Minibinder substitutions at the surface of a cupin protein

The starting design is a helical minibinder of 74 residues, set against a cupin domain-containing protein from Enterobacterales.

Target sequence: MWQDPETGYLRRHVSPGEMPVDLVSVELPANTAVPMPAISYVSRRQLIWVIEGTLTFEAGTSTYEMAAGDCLELGDPADCVFRNKTTQGCRYAVIVLRPA

Starting binder: MTKEEMKALFKEALKQFGDYSEKTLDSLAEILWDFYGFQTGDGNVNEAAKFYGALSEKDKEIMIKAMKLVLSQQ

Backbone model:
């Protein structure tokens, strides 16, 4: 588990290490944005699944407004931003598939 | 694969796309290792992302190409 002391962004890898899937739980505080470079997501299929709150996901020129229950498969790698524009906390999962 | 084995693969991949000194290859391969490990661990890439963000667009593209190549071999 890692938490950014500046923002309170919290990331927890929750799947067993030998599974061909990595499940990462994220807590994104109110009014917080976390940029991620494209290279962070290269060559792996990934899902974002919003569990609680609202996530604004910005990738390349696209913006996705995601409510609790929404799921998005990431496309080609692009510089992106995970943004919580609300006054409430946001919790989401990142699911990463390892290549066979 | 060990960190050193993976860094060696990253260095060879970088050489296919760019002309870098050995010192630069080692630094870039270290950054590629950090991003590679991030997807499967609890860690963060704050420092690696800063280094990567300061690269030219050409070097960033080469880094992505190198990562893609190595991952396609795994």
């Amino acid at each position: 588990m890692w938490q950014d002391p500046e923002t309170g962004y919290l990331r927890r890898h929750v799947s067993p290490g030998e599974m061909p899937v990595d499940l990462v739980s994220v807590e994104l505080p109110a009014n917080t944005a976390v940029p991620m470079p494209a290279i962070s997501y290269v060559s792996r299929r990934q899902l974002i699944w919003v569990i609680e709150g609202t996530l604004t996901f910005e990738a390349g020129t696209s913006t996705y407004e995601m409510a609790a229950g929404d799921c998005l498969e990431l496309g080609d790698p692009a510089d992106c931003v995970f943004r919580n524009k609300t006054t409430q906390g946001c919790r989401y999962a990142v699911i990463v598939l390892r290549p066979a | 694969m060990t960190k050193e084995e993976m860094k060696a693969l990253f260095k060879e991949a970088l050489k296919q796309f760019g002309d870098y000194s050995e010192k630069t290859l080692d630094s870039l391969a270290e950054i590629l290792w950090d991003f590679y490990g991030f997807q499967t661990g609890d860690g963060n890439v704050n420092e690696a992302a800063k280094f990567y963000g300061a690269l030219s667009e050409k070097d960033k593209e080469i880094m992505i190409k190198a990562m893609k190549l190595v991952l396609s071999q795994q």

Binder F35 (helix 2), A49 and Y52 (helix 3), and I64, M67, K68 and L71 (helix 4) cover the target stretch from P37 to S43. Binder F38 and Q39 meet target S40, while D42, N44 and N46 reach the target's N-terminus. All structures and binding effects here are computed rather than measured, so they may be mistaken.

Each variant is compared with its parent, the best design so far. Substitutions always refer to the binder.

Problem: How does the starting design respond to G41S and N44L in the loop, with Y52F in helix 3?

Solution: It ranks far worse. In the parent, G41 grazes target R11 and H13, N44 meets target W2, and Y52 rests on target P37 and I39. The variant cannot be placed reliably, so contacts cannot identify the cause.

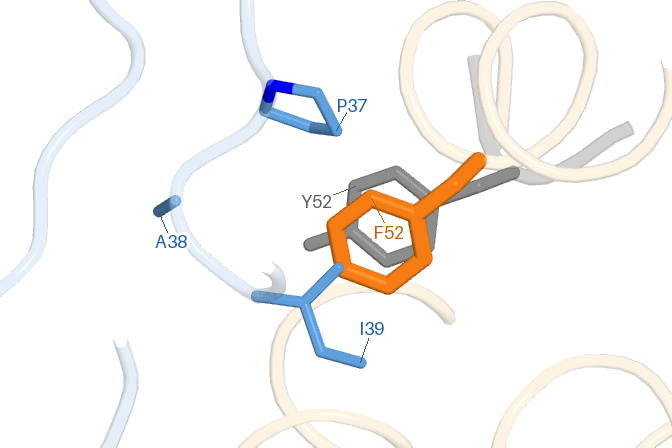
Y52F is overlaid on the parent's pose near target P37 and I39, with the old side chain gray, the new one orange and target residues blue. In every panel, a dashed line is a polar contact in that particular model; a bond that most other predictions lack is treated as absent in the text.

Problem: What follows from L32I, D42E and M63F?

Solution: The variant ranks worse, and its placement is uncertain. Parent D42 hydrogen-bonds to the backbone of target M1 and H13. L32 and M63 only brush target I39, so their replacement may matter more for packing between the binder's helices.

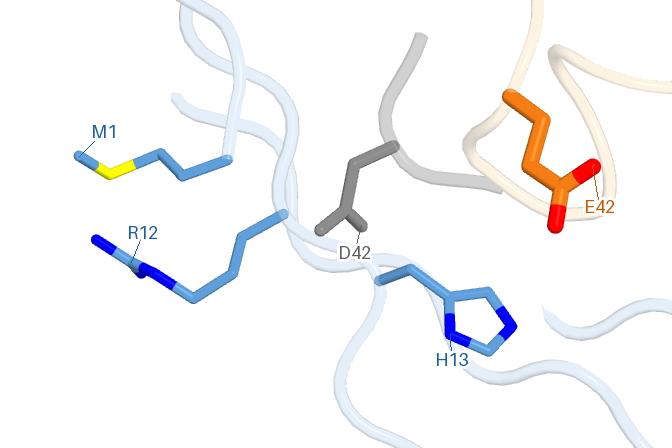
D42E is overlaid on the parent's pose beside target M1, R12 and H13.

Problem: What if D42E is paired with Y52E?

Solution: The ranking is about unchanged. E42 loses the aspartate's contacts, and E52 keeps target P37 but loses I39. New contacts from binder Q39 to target H13 and binder N46 to target Y9 may compensate. The parent stays.

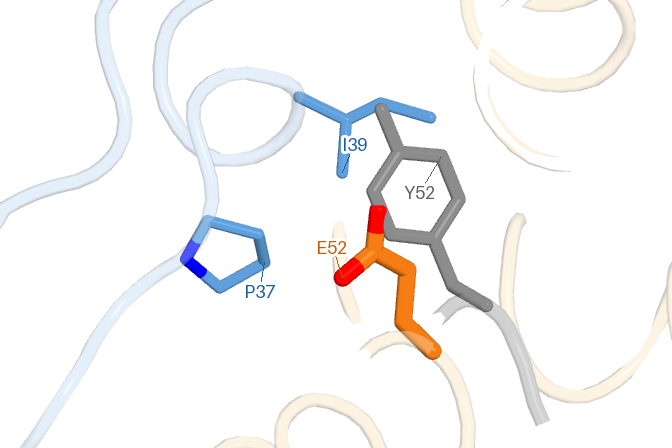
Y52E is shown with target P37 and I39.

Problem: How do Y36L, V45D and A49V fare together?

Solution: They rank far worse, with no dependable binding geometry. Parent Y36 skims target R44, A49 lies against target P37, and V45 has no steady partner. Aspartate may be costly in a loop position that suits a hydrophobic residue, though it is not tested alone.

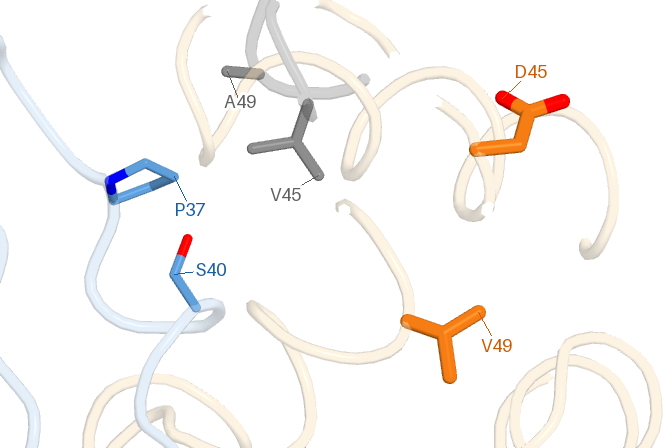
A49V and V45D are overlaid on the parent's pose near target P37 and S40.

Problem: Where does a variant with Y36D and D42F rank?

Solution: It ranks about level with the parent, which is retained. On helix 2, D36 turns a glancing contact with target R44 into a salt bridge. F42 leans on target H13 but gives up the aspartate's hydrogen bonds, and binder A49 loses target P37. Gains and losses may cancel.

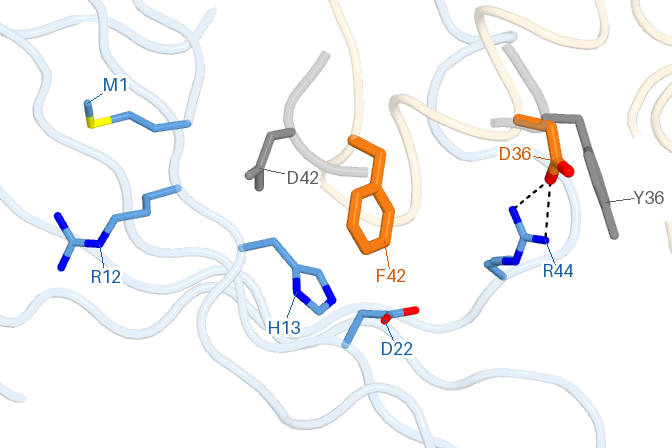
D42F and Y36D appear with target M1, H13 and R44.

Problem: What is the effect of Q39I, N44P and M67L?

Solution: This set ranks worse. Parent Q39 hydrogen-bonds to target S40 and R44, N44 touches target W2, and M67 lies across target I39 and V42. Branched leucine may fit that patch less well than flexible methionine, but the variant's pose is too uncertain to tell.

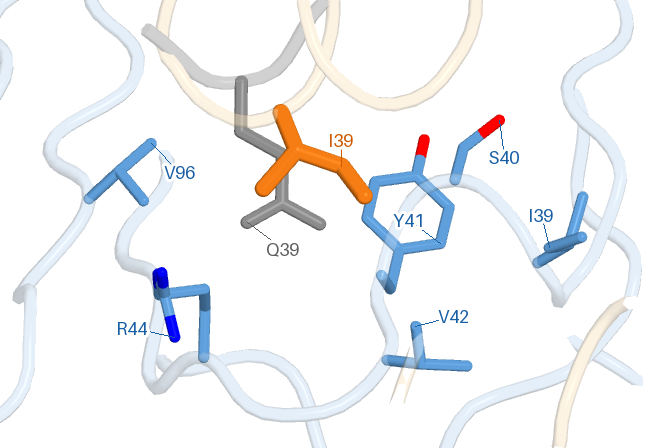
Q39I is shown near target S40, Y41 and R44.

Problem: How does the design do with L32T, N46Y and M63W?

Solution: It ranks worse and has no reliable placement. Parent N46 sits against target W2, while L32 and M63 lie at the fringe of target I39. Both variants that change 32 and 63 together fall behind, which hints at disturbed helix packing.

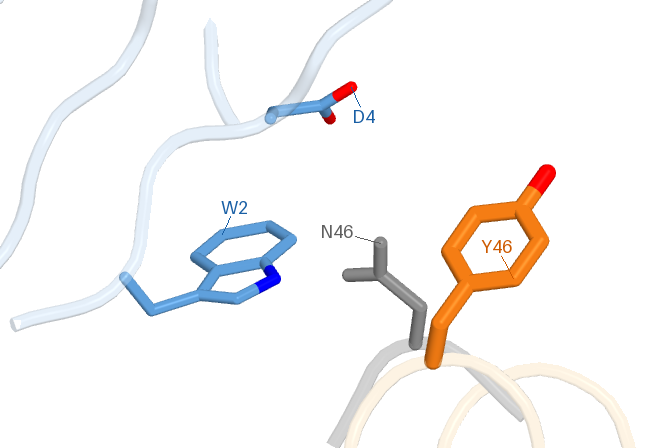
N46Y is overlaid on the parent's pose beside target W2 and D4.

Problem: What happens with Q39W, D42L and Y52K?

Solution: The result ranks far worse. The substitutions remove the side chains that hydrogen-bond to target S40, R44, M1 and H13, and the ring covering target P37 and I39. Tryptophan may also crowd the site, although no trustworthy pose shows this.

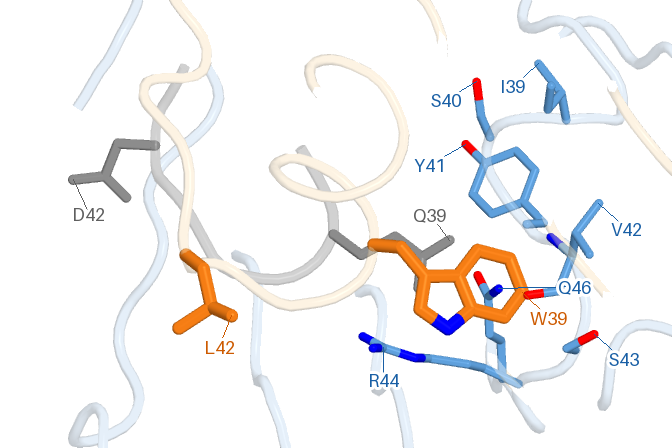
Q39W and D42L are overlaid on the parent's pose, with target S40, Y41 and R44.

Problem: How do V45I, A49K and Q in place of lysine 68 (K68Q) compare with the parent?

Solution: The variant ranks better and becomes the parent. K49 keeps alanine's contact with target P37 and is long enough to hydrogen-bond to the backbone of target P35. I45 just reaches target W2 and M36, where valine had no steady contact, and Q68 stays against target V42. The added reach plausibly helps, but no substitution is isolated.

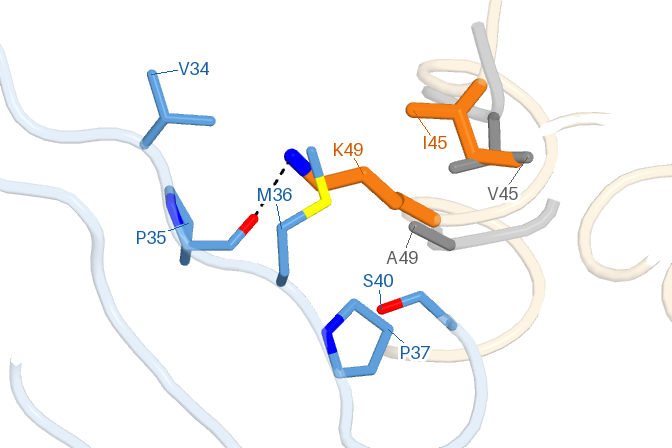
A49K and V45I are shown with target P35, M36 and P37.

Problem: What do F35E and I45L do to this parent?

Solution: They rank far worse, leaving the pose unresolved. Parent F35 nestles among target P37, I39 and S40, and I45 lightly touches target W2 and M36. Burying glutamate on a largely nonpolar patch is probably costly, and leucine's different shape may contribute.

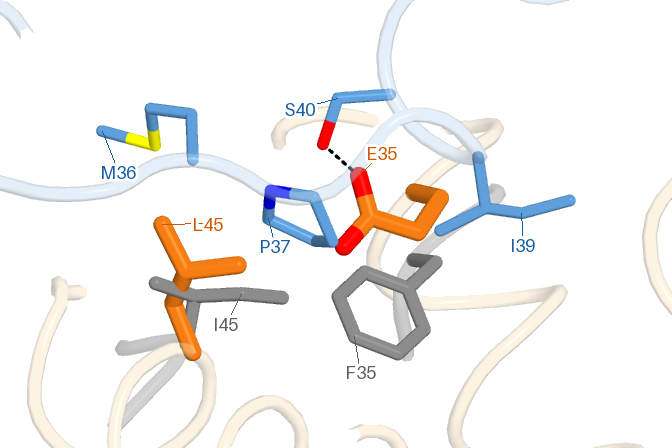
F35E and I45L appear beside target M36, P37, I39 and S40.

Problem: And what of F35Y, N44S and I64L?

Solution: The ranking hardly moves, and the parent stays. Y35 keeps phenylalanine's contacts, suggesting that either ring fits. S44 hydrogen-bonds to target W2, where asparagine simply rested, and L64 touches target A38 as well as I39. Other contacts with W2 appear, but hydrogen bonds to target S40, D4 and P35 vanish.

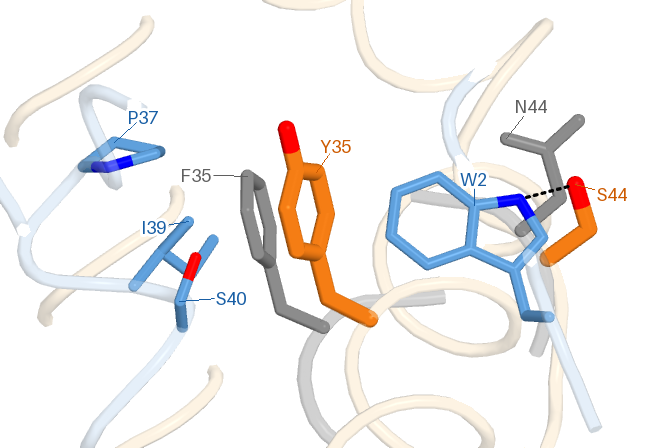
F35Y and N44S are shown with target W2, P37, I39 and S40.

Problem: How does the combination F35K, N44V and M67Y perform?

Solution: It ranks far worse and cannot be positioned with confidence. Parent F35 and M67 share target I39, while N44 meets target W2. A charge of either sign at 35 now accompanies a large drop, consistent with a need for the ring.

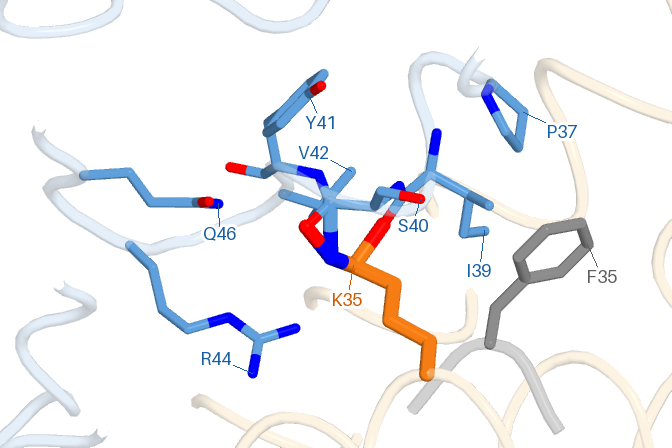
F35K is shown near target P37, I39 and S40.

Problem: What comes of L32F, F35I and Q68F?

Solution: This variant ranks far worse, with its placement in doubt. In the parent, L32 grazes target I39, F35 covers it, and Q68 meets target V42. Hydrophobicity alone may not suffice at 35, although either new phenylalanine could also be responsible.

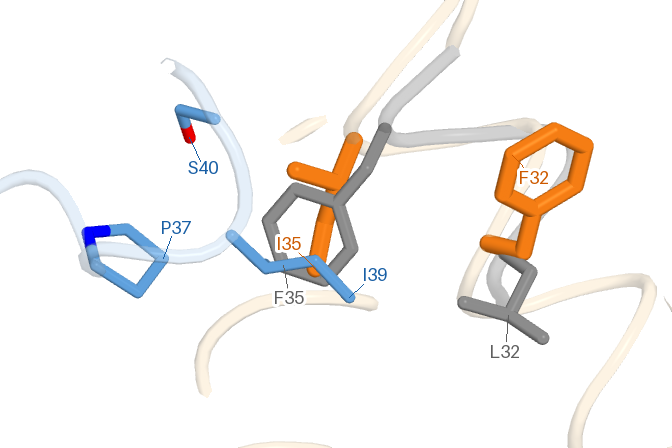
F35I and L32F appear with target P37, I39 and S40.

Problem: Where do Q39I, N44P and N46T leave the design?

Solution: It ranks better, and all three are carried forward. I39 still touches target S40 but gives up glutamine's hydrogen bond there. P44 keeps target W2 and may stiffen the loop. T46 retains a hydrogen bond to target D4 and trades W2 for E6, while binder F38 and I45 settle against W2. Q39I and N44P ranked worse alongside M67L in the earlier parent, so the accompanying residues evidently matter.

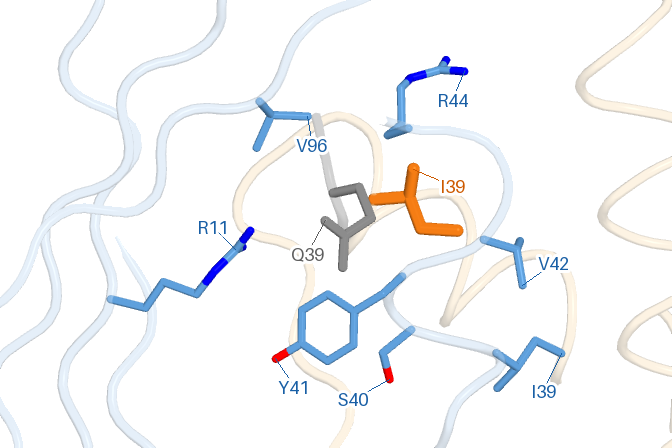
Q39I is shown with target R11, S40 and R44.

Problem: How do I39V, I45K and K49E change the ranking?

Solution: The variant ranks far worse, and no dependable pose emerges. Parent I39 meets target S40, I45 lies against target W2 and M36, and K49 bonds to the backbone of target P35. Glutamate cannot donate that hydrogen bond, and lysine at 45 brings charge to a nonpolar contact, so either could explain the drop.

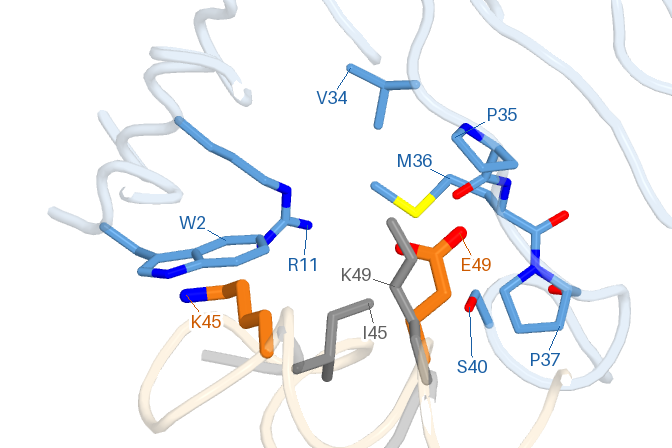
K49E and I45K are overlaid on the parent's pose near target W2, P35 and M36.

Problem: What results from G41N, D42Q and P44A, all in the loop?

Solution: The design ranks far worse, with uncertain geometry. The parent loop holds target R11 through the G41 backbone, target M1, R12 and H13 through D42, and target W2 through P44. Since 42 has tolerated other residues, losing glycine's backbone freedom or proline's rigidity seems the likelier cause.

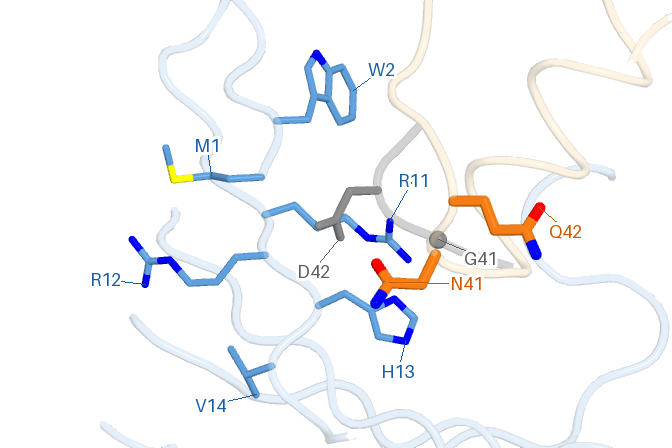
D42Q and G41N are overlaid on the parent's pose beside target M1, R11 and H13.

Problem: How does a variant carrying G41H, D42T and I45K fare?

Solution: It too ranks far worse and lacks a reliable pose. The replaced residues contact target R11, H13 and W2, among others. Every replacement of G41 accompanies a large drop, suggesting little room for a side chain, though I45K is also suspect.

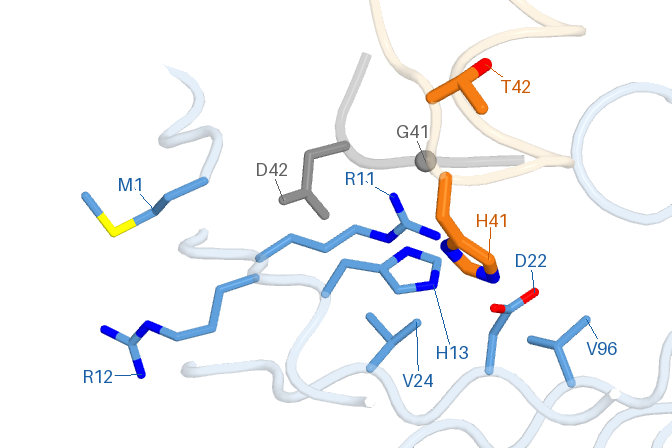
D42T and G41H are overlaid on the parent's pose near target R11, H13 and D22.

Problem: What is the effect of Q16E in helix 1 and S72D in helix 4?

Solution: The pair ranks better and joins the parent. D72 hydrogen-bonds to target S43, where serine had no steady partner, and position 16 has none before or after. Binder G41 and D42 also gain hydrogen bonds to target H13. The new bond at the interface edge is a plausible contributor.

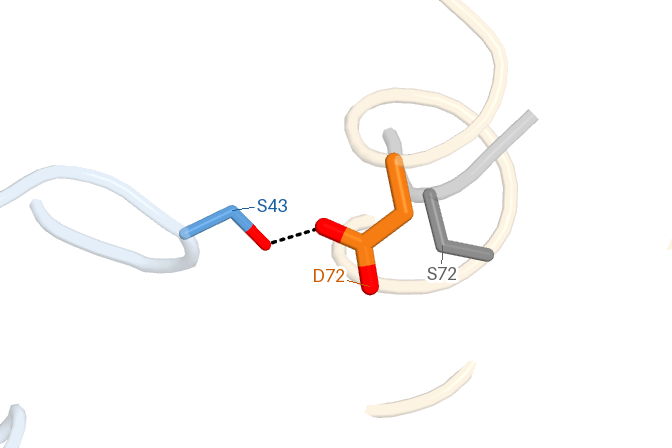
S72D is shown beside target S43.

Problem: What happens with D26N and S27K in helix 2 and E61Q in helix 4?

Solution: This variant ranks better and is kept. None of these positions steadily contacts the target before or after. Elsewhere, binder K49 gains contact with target M36 and the L71 backbone bonds to target R44, while the recently gained bonds to H13 disappear. The contacts do not clearly explain the improvement.

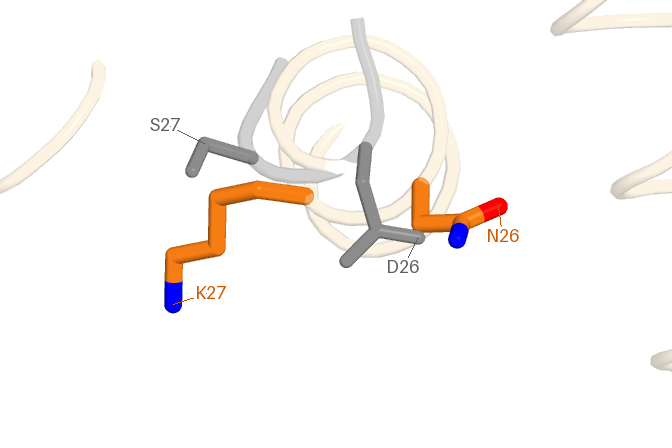
D26N and S27K are shown with no target residue close enough to draw.

That variant is the best overall and ranks far better than the start, with a confidently predicted interface. It carries Q16E, D26N, S27K, Q39I, N44P, V45I, N46T, A49K, E61Q, K68Q and S72D.

Final binder: MTKEEMKALFKEALKEFGDYSEKTLNKLAEILWDFYGFITGDGPITEAKKFYGALSEKDKQIMIKAMQLVLDQQ

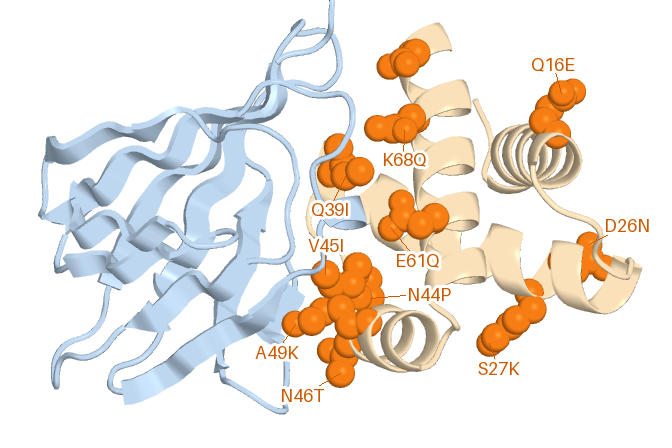
The final complex has the target in pale blue and the binder in pale orange, with side chains that differ from the start as orange spheres.

The predictions favor a binder that covers target M36, P37, I39 and V42 with aromatic and hydrophobic side chains: phenylalanine or tyrosine at 35, supported by F38, Y52, I64 and M67. They also favor isoleucine at 39 against target S40, and a loop with glycine at 41 beside target R11, then proline at 44 and isoleucine at 45 against target W2. Around the edge they favor hydrogen-bonding side chains, with binder T46 reaching target D4, K49 the backbone of target P35, and D72 target S43. Positions 42 and 52 accept change in some combinations.

The predictions disfavor a charged or nonaromatic residue at 35, any side chain at 41, charge at 45, valine or glutamate at 49, and changes to L32, M63 or M67. Because every variant combines substitutions, each of these preferences is an inference.